# Reviewing a minibinder against Kocuria DNA-3-methyladenine glycosylase

The surface covered on this target, DNA-3-methyladenine glycosylase from Kocuria, is a patchwork of loops and short stretches of helix. It offers nonpolar side chains, exposed backbone and a few positive charges. The 86-residue minibinder starts with its third helix across the nonpolar patches and an acidic loop beside them.

Target sequence: MPTAEAAHCSSDAPSCTDRPRADPSVLLSPVLCADGRLRCPWALSTPDVLDDHDTSWGIRPQLRSEWFRALSLEILQAGLAPGASVSRLPALEEVFSCFDPRIVAGLDDDAVDELLLDRRLIRNRAKLTAVVVAARAVRSWSGEDWQRELEPAEGTDHVQAVAGRLREHGLVHAGPGTIARLLARTGMTPGHLDGCFRC

Starting binder: MRREEFERQFNEFLRDFFGMDEPFDFEIFDEVEDEEEFRDYVFDFFMYNAHMAFFLGRGNPEDVIDYIYDHFYRILYYFVDFYFRQ

Modelled complex:
């Protein structure tokens, strides 16, 4: 963790040396962990994130609920530190009926109002509404439909192709970053750095 | 600086330097009451989102990392002022 220095605009810590310029490869280099395994740097944030990295991230879902859960987690994760959505999975499983999109699609504005009172959740109306809207768009999708809709298209950027298909189904609240994370989370694109033991 | 203007400027920074099309979710601070936990959260947020932006081909991570190292305390100070010290 880098140390931020309060009002240290005129002098550095005792070393007086220039701070090394950030090398982007530090963000793209796996980290050697205490168990001897190399992992993506973000995996070490919290135990929930580590578990998600090791057991779920990058693995192709098979059931419709697993696909919808993946999309829901990335909608909720937007603009937050790692683990924000996965650390809340027990509460999310409860309130979203184990991510059954047919049930979630039935939630109305009053139901969302009640979710906003639940302190266990990410209490963002736009995000919770986006999860419900997503459920309505995908409630009839089988696992095969999910895989087909998330596949690349010739001559088009993968994220843009998926965004276009999702928009055609009425799912307009997932931005390019959310879609990119969804593709990585579900193994539709590479999700782990080269050298990560899960690569 | 007013809170609304700070939030707008911060999201513009995220878009311009991280390539993020998703605004920072300021509502998370209703759930964090410990200043040290808050500092850890903000650091993890920057490191994760810089990594994801770079890994997924979005944003300029070199500029972001330099900015974080040079300005982290100042960023944290403004966050603490707007969300914990009224």
């Amino acid at each position: 963790m880098p140390t931020a220095e309060a009002a240290h605009c005129s002098s550095d810590a005792p070393s007086c040396t220039d701070r090394p310029r950030a090398d982007p490869s530090v963000l793209l280099s796996p980290v050697l962990c205490a168990d001897g395994r190399l992992r993506c740097p973000w995996a070490l944030s919290t135990p929930d994130v580590l578990d998600d990295h090791d057991t779920s991230w990058g693995i192709r879902p098979q059931l419709r609920s697993e696909w919808f859960r993946a999309l829901s987690l990335e909608i909720l994760q937007a603009g937050l530190a790692p683990g924000a959505s996965v650390s809340r999975l027990p509460a999310l499983e409860e309130v979203f009926s184990c991510f059954d999109p047919r049930i979630v699609a039935g939630l109305d504005d009053d139901a969302v109002d009640e979710l906003l009172l639940d302190r266990r959740l990410i209490r963002n109306r736009a995000k919770l509404t986006a999860v419900v809207v997503a459920a309505r768009a995908v409630r009839s999708w089988s696992g095969e439909d999910w895989q087909r809709e998330l596949e690349p298209a010739e001559g088009t950027d993968h994220v843009q192709a998926v965004a276009g298909r999702l928009r055609e189904h009425g799912l307009v609240h997932a931005g390019p970053g959310t879609i990119a994370r969804l593709l990585a989370r579900t193994g539709m694109t590479p999700g782990h750095l080269d050298g990560c033991f899960r690569c | 600086m007013r809170r609304e203007e700070f939030e707008r400027q911060f999201n513009e920074f995220l878009r311009d330097f991280f390539g993020m099309d998703e605004p920072f979710d300021f509502e998370i601070f209703d759930e964090v009451e410990d200043e040290e936990e808050f500092r850890d959260y903000v650091f993890d947020f920057f490191m994760y989102n810089a990594h994801m932006a770079f890994f997924l081909g979005r944003g300029n991570p070199e500029d972001v990392i330099d900015y974080i190292y040079d300005h982290f305390y100042r960023i944290l100070y403004y966050f603490v002022d707007f969300y914990f010290r009224q």

All structures here are computed, and each change in binding is a prediction rather than a measurement. Every round makes one or more swaps in the reference, meaning the best design so far.

## The acidic loop and its surroundings

Round 1 makes E22S, and the predicted effect on affinity is severely detrimental. In the reference, this loop glutamate lies against target A78, G177 and T178, hydrogen bonds to T178 and forms a salt bridge with R181. With serine, the binder finds no reliable placement. The shorter, uncharged side chain probably cannot supply the polar links that steady the starting arrangement.

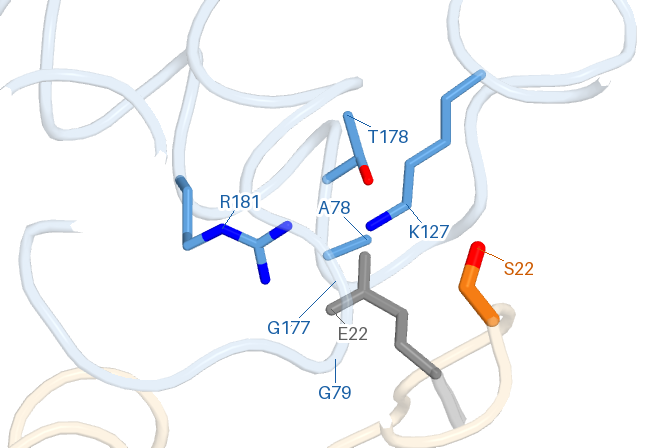
E22S near target A78, G177, T178 and R181, with the old side chain gray, the new one orange and target residues blue. Only one of the repeated predictions is pictured each time, with dashes for its possible hydrogen bonds; the discussion ignores those that don't recur across predictions.

Round 2 combines D21N, F45Y, F54M and F55L, which make for an essentially unchanged binder in the prediction. Binder N21 gives up the aspartate's contacts with target P176 and G177. On helix 3, Y45 still covers target G79, L80 and A81, and M54 still meets target L28. Binder L55 reaches only G191, where phenylalanine spans target P190 through L193. The binder shifts, and its N49 loses a hydrogen bond to the target's L80 backbone. The set is tolerated, though individual gains and losses may cancel. The starting design remains the reference.

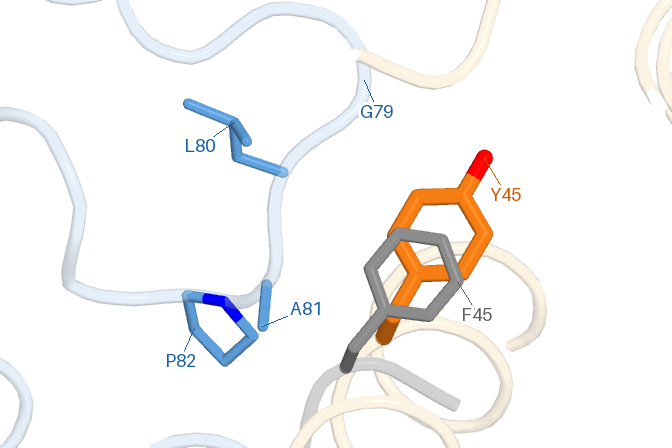
F45Y beside target G79, L80, A81 and P82.

Round 3 brings E27A, Y41L, E62R and Y73H, and predicted binding heads sharply downward. In the reference, binder E27 on helix 2 touches target N124, and binder Y41 on helix 3 rests against A81 and hydrogen bonds to its backbone. Binder E62 and Y73, on helix 4, have no lasting target contact. The variant has no dependable bound position. Leucine cannot replace the tyrosine's hydroxyl, which may contribute, but no swap is isolated.

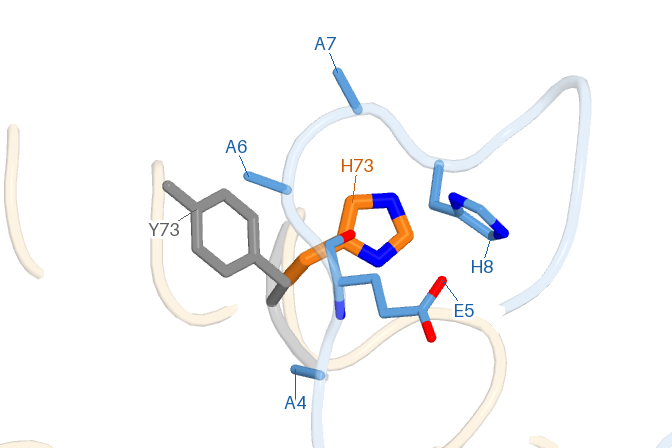
Y73H, overlaid on the earlier design's pose, near target A4 through H8.

Round 4 tries F24Y, D44E, D66Q and Y73F, and the binder is predicted to end up binding far worse, with no trustworthy pose. In the reference, binder F24 in the loop only grazes target G79, and D44 on helix 3 brushes target S45, A81 and P82. Binder D66 and Y73 make no steady contact. Such light contacts do not explain so large a loss.

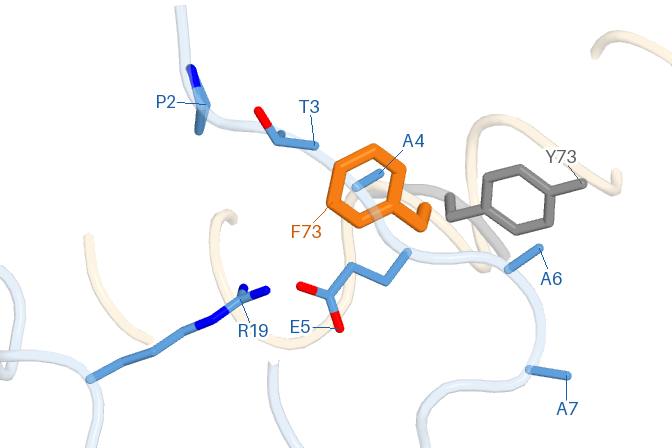
Y73F, overlaid on the earlier design's pose, near target P2 through A7 and R19.

Round 5 introduces E22Y, E31Y, H51V and F54Q, which seem to diminish predicted affinity greatly. The tyrosines remove the acids that pair with target R181 and R88. On helix 3, valine replaces a histidine that nestles among target L27, P41, W42 and L193, while glutamine replaces the ring against target L28. No settled complex emerges. Losing the glutamate at binder position 22 echoes round 1, although any of these swaps could share the blame.

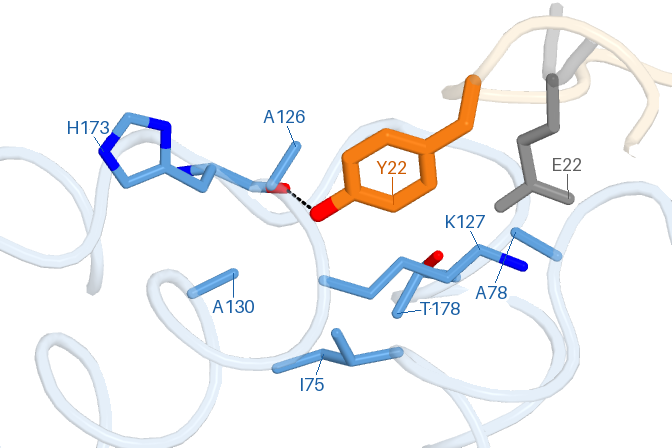
E22Y among target A78, A126, K127, H173 and T178.

Round 6 makes D21E, E31R, F45N and E62V, with a strongly detrimental effect on computed affinity and no reliable docking. Binder position 21, which meets target P176 and G177 in the reference, grows longer, while position 62 has no steady contact to lose. Binder R31 puts a positive charge where an acid pairs with target R88, and N45 removes the ring covering target G79 through A81. Repulsion and lost packing are both plausible causes.

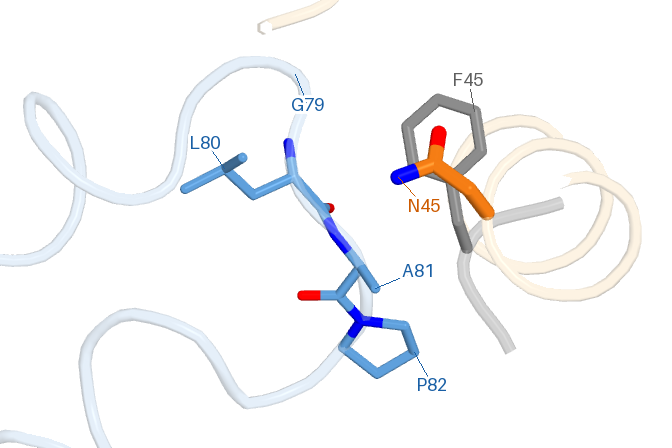
F45N beside target G79, L80, A81 and P82.

## Helix 3 and the nonpolar patches

Round 7 combines D25E, F43H, H51F and F54K, which make for a better predicted binder. In the loop, binder E25 retains the aspartate's hydrogen bond to target N124, salt bridge with K127 and contact with L80. It adds packing against K127 but loses a backbone hydrogen bond to G79. Binder position 43 makes no steady contact before or after, and K54 still leans on target L28.

Binder F51 gives up the histidine's contacts with target L27, including a backbone hydrogen bond, and sits among target L28, C40, P41, W42 and L193. A nonpolar ring plausibly suits this greasy pocket, but the credit belongs to the whole set. Elsewhere, binder R58 reaches target V159, while binder I28 and N49 let go of L80. All four swaps carry forward into the new reference.

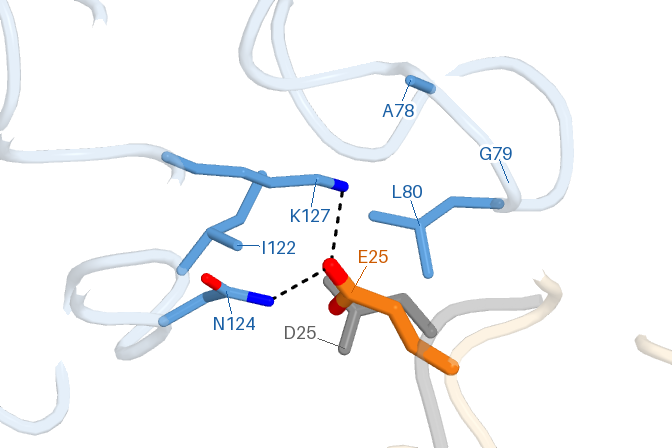
D25E near target G79, L80, N124 and K127.

Round 8 tests F45M alone, and predicted binding moves downward. Methionine touches target L80 and A81, just as phenylalanine does, but the binder shifts. Its loop gains contacts through M20 and F24, while its D21 leaves target P176 and its E22 trades A78 for A126 and loses a hydrogen bond to the T178 backbone. A flat ring may seat the helix better than a flexible chain, which fits the tolerance of tyrosine in round 2.

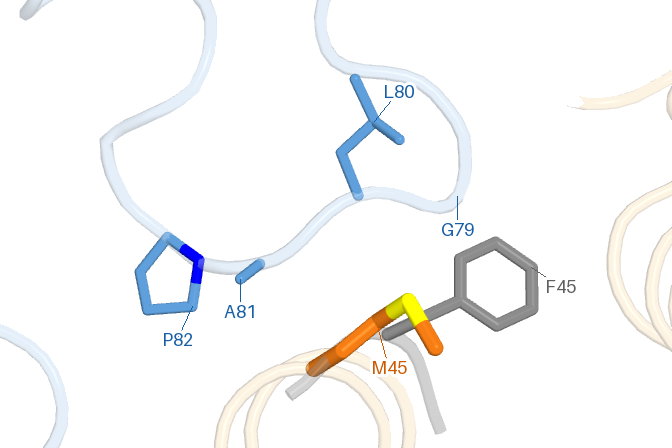
F45M beside target G79, L80, A81 and P82.

## Helix 4 and the target's N-terminal loop

With Y69I in round 9, the binder is predicted to end up binding far better. The tyrosine on helix 4 has no steady target contact, and isoleucine only skims target P24 and L27, so direct contact explains little. The binder moves, however. Its D40 now packs and forms a salt bridge with target R21, and its I28 meets target A84. Meanwhile binder D21 leaves P176, and binder E22 loses its hydrogen bonds to T178, so those bonds are evidently dispensable in this pose.

The smaller side chain may let the binder settle against the target's N-terminal loop. Y69I joins the reference, in which binder H43, M47 and Y73 all engage that loop.

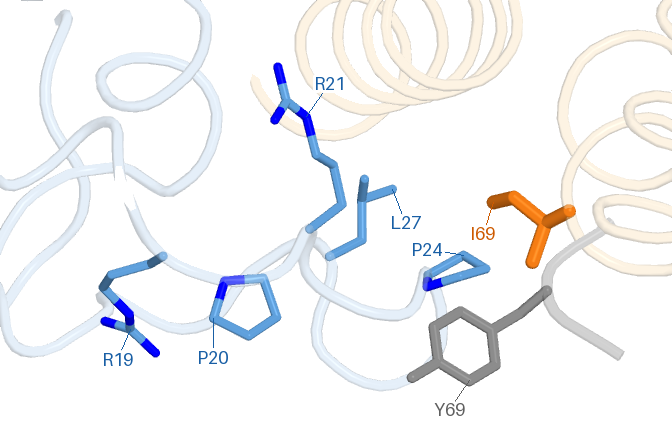
Y69I near target R19, P20, R21, P24 and L27.

## Helix 3 and its flanking contacts

Round 10 makes F55I, which seems to diminish modelled affinity greatly. Phenylalanine lies along target P190, G191, H192 and L193, whereas isoleucine touches only G191. The binder shifts, regaining loop contacts with target P176 and G177 but losing those from its D40 to R21 and its I28 to A84. The ring's reach probably helps hold the reference pose. Leucine shrinks this contact similarly in round 2 without a net cost, so the need appears to depend on the pose or on accompanying swaps.

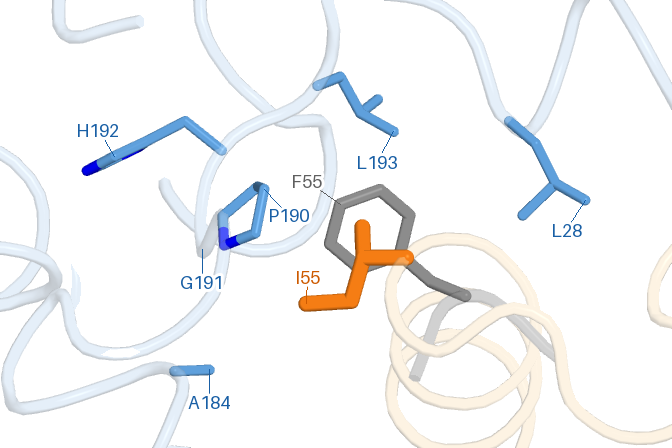
F55I beside target L28, A184 and P190 through L193.

Round 11 tries I28R, H43E, F55Y and Y73L, and the expected effect on affinity is heavily detrimental. Binder R28 loses the isoleucine's contact with target A84. Binder E43 pairs with target R19, abandoning the histidine's packing against R21 and hydrogen bond to the A22 backbone. Binder Y55 keeps only L193 of its patch, and L73 touches target R21 in place of the tyrosine's contacts with D23 and P24. In the shifted pose, binder E22 regains its bonds to T178, but D40 loses R21. The new polar links apparently cannot offset the scattered losses.

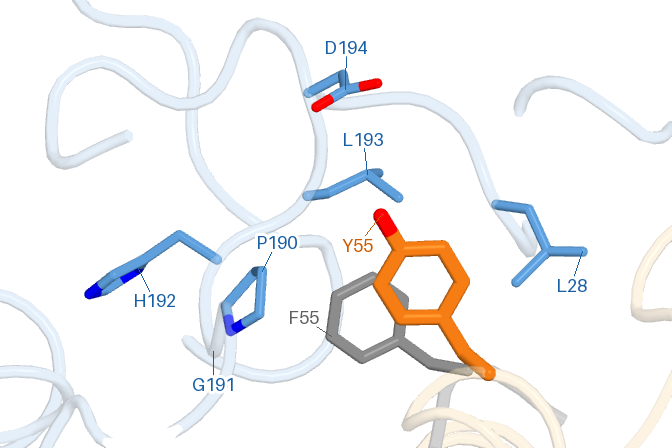
F55Y beside target L28 and P190 through D194.

Round 12 combines E25D, Y48I, N49V and R58E, which make for a far worse predicted binder with no credible placement. E25D shortens the acid serving target N124 and K127, though aspartate reaches both in the starting design. Y48I removes a ring lying against target W42, Q77 and P82. N49V removes the amide that, in this reference, again bonds to the target's L80 backbone. R58E reverses the charge of a loop residue that pairs with target D157 and covers V159, P176 and A180. Repulsion is plausible, but untested by itself.

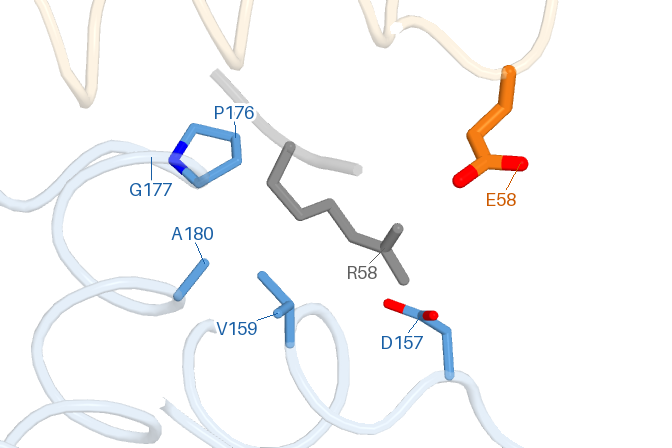
R58E, overlaid on the earlier design's pose, near target D157, V159, P176, G177 and A180.

Round 13 brings F45K, F51T, L56Q and Y73D, sending predicted binding steeply downward and leaving the pose unresolved. Polar side chains replace the binder's packing against target G79 through A81, the W42 pocket, and A180 and R181. Binder D73 also puts an acid where tyrosine hydrogen bonds to target D23. Stripping so much nonpolar surface probably undermines the interface, though the individual costs are unknown.

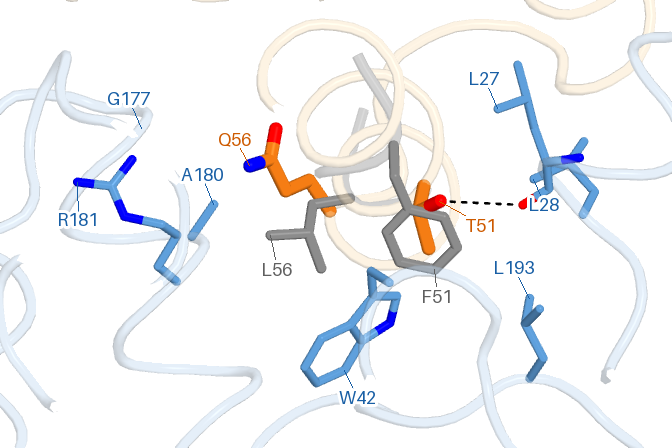
F51T and L56Q near target L27, L28, W42, A180, R181 and L193.

With M47V in round 14, the binder is expected to end up binding much worse. Methionine stretches from helix 3 across target A22, D23, P24 and L27, while valine reaches only L27. The binder shifts and gains some loop contacts, but its I28, Y48 and N49 lose their links to target A84, Q77 and L80, respectively. A short, branched side chain likely cannot span the target's loop, and valine also favors helices less.

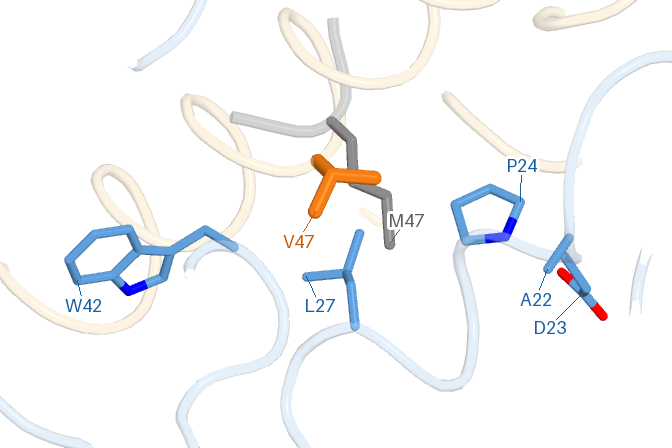
M47V beside target A22, D23, P24, L27 and W42.

## The far end of helix 4

Round 15 makes Y83A, which seems to diminish predicted affinity. Neither side chain has a steady target contact, yet binder I28 loses its contact with target A84. The interface contacts hardly explain this, and the tyrosine may instead support the binder's own fold.

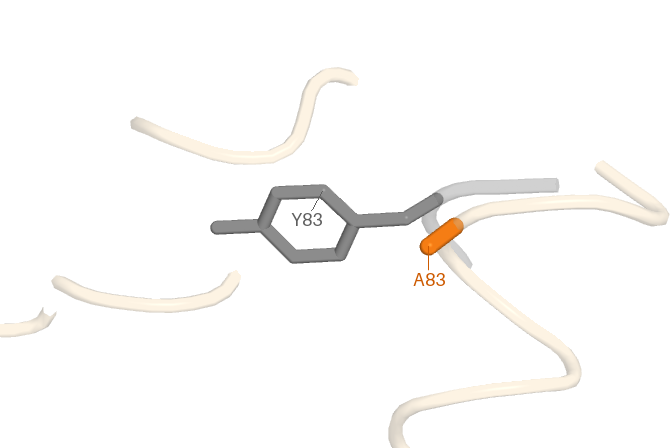
Y83A, with no target residue close enough to be drawn.

## What the target wants

The best design is the reference from round 9, carrying D25E, F43H, H51F, F54K and Y69I. It is predicted to bind far better than the starting design, with a confidently modelled interface.

Final binder: MRREEFERQFNEFLRDFFGMDEPFEFEIFDEVEDEEEFRDYVHDFFMYNAFMAKFLGRGNPEDVIDYIIDHFYRILYYFVDFYFRQ

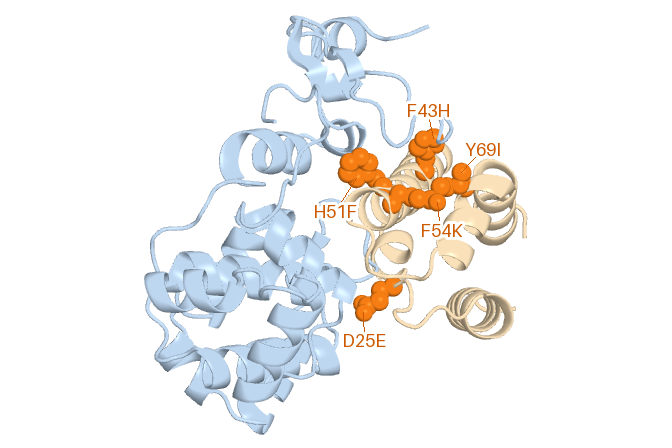
The whole final complex, with the target pale blue, the binder pale orange and side chains that differ from the start as orange spheres.

The predictions favor a broad nonpolar face on binder helix 3. Single swaps support an aromatic ring at position 45 over target G79 through A81, a long methionine at 47 across the N-terminal loop, and, in the final pose, phenylalanine at 55 along P190 through L193. Binder Y48, F51 and M52 surround target W42, and L56 covers A180 and R181, though none is tested alone. At binder position 69, isoleucine is strongly preferred to tyrosine, apparently for the pose it allows.

Around that core, the modelled interface matches charges: binder E25 with target K127, D40 and D44 with R21, and R58 with D157. Binder H43, N49 and Y73 add hydrogen bonds to target A22, L80 and D23.

The predictions argue against shrinking the core side chains and, less specifically, against sets of swaps that make them polar or reverse paired charges. They also favor keeping binder E22, whose replacement is costly in the starting pose, and Y83, which matters without touching the target.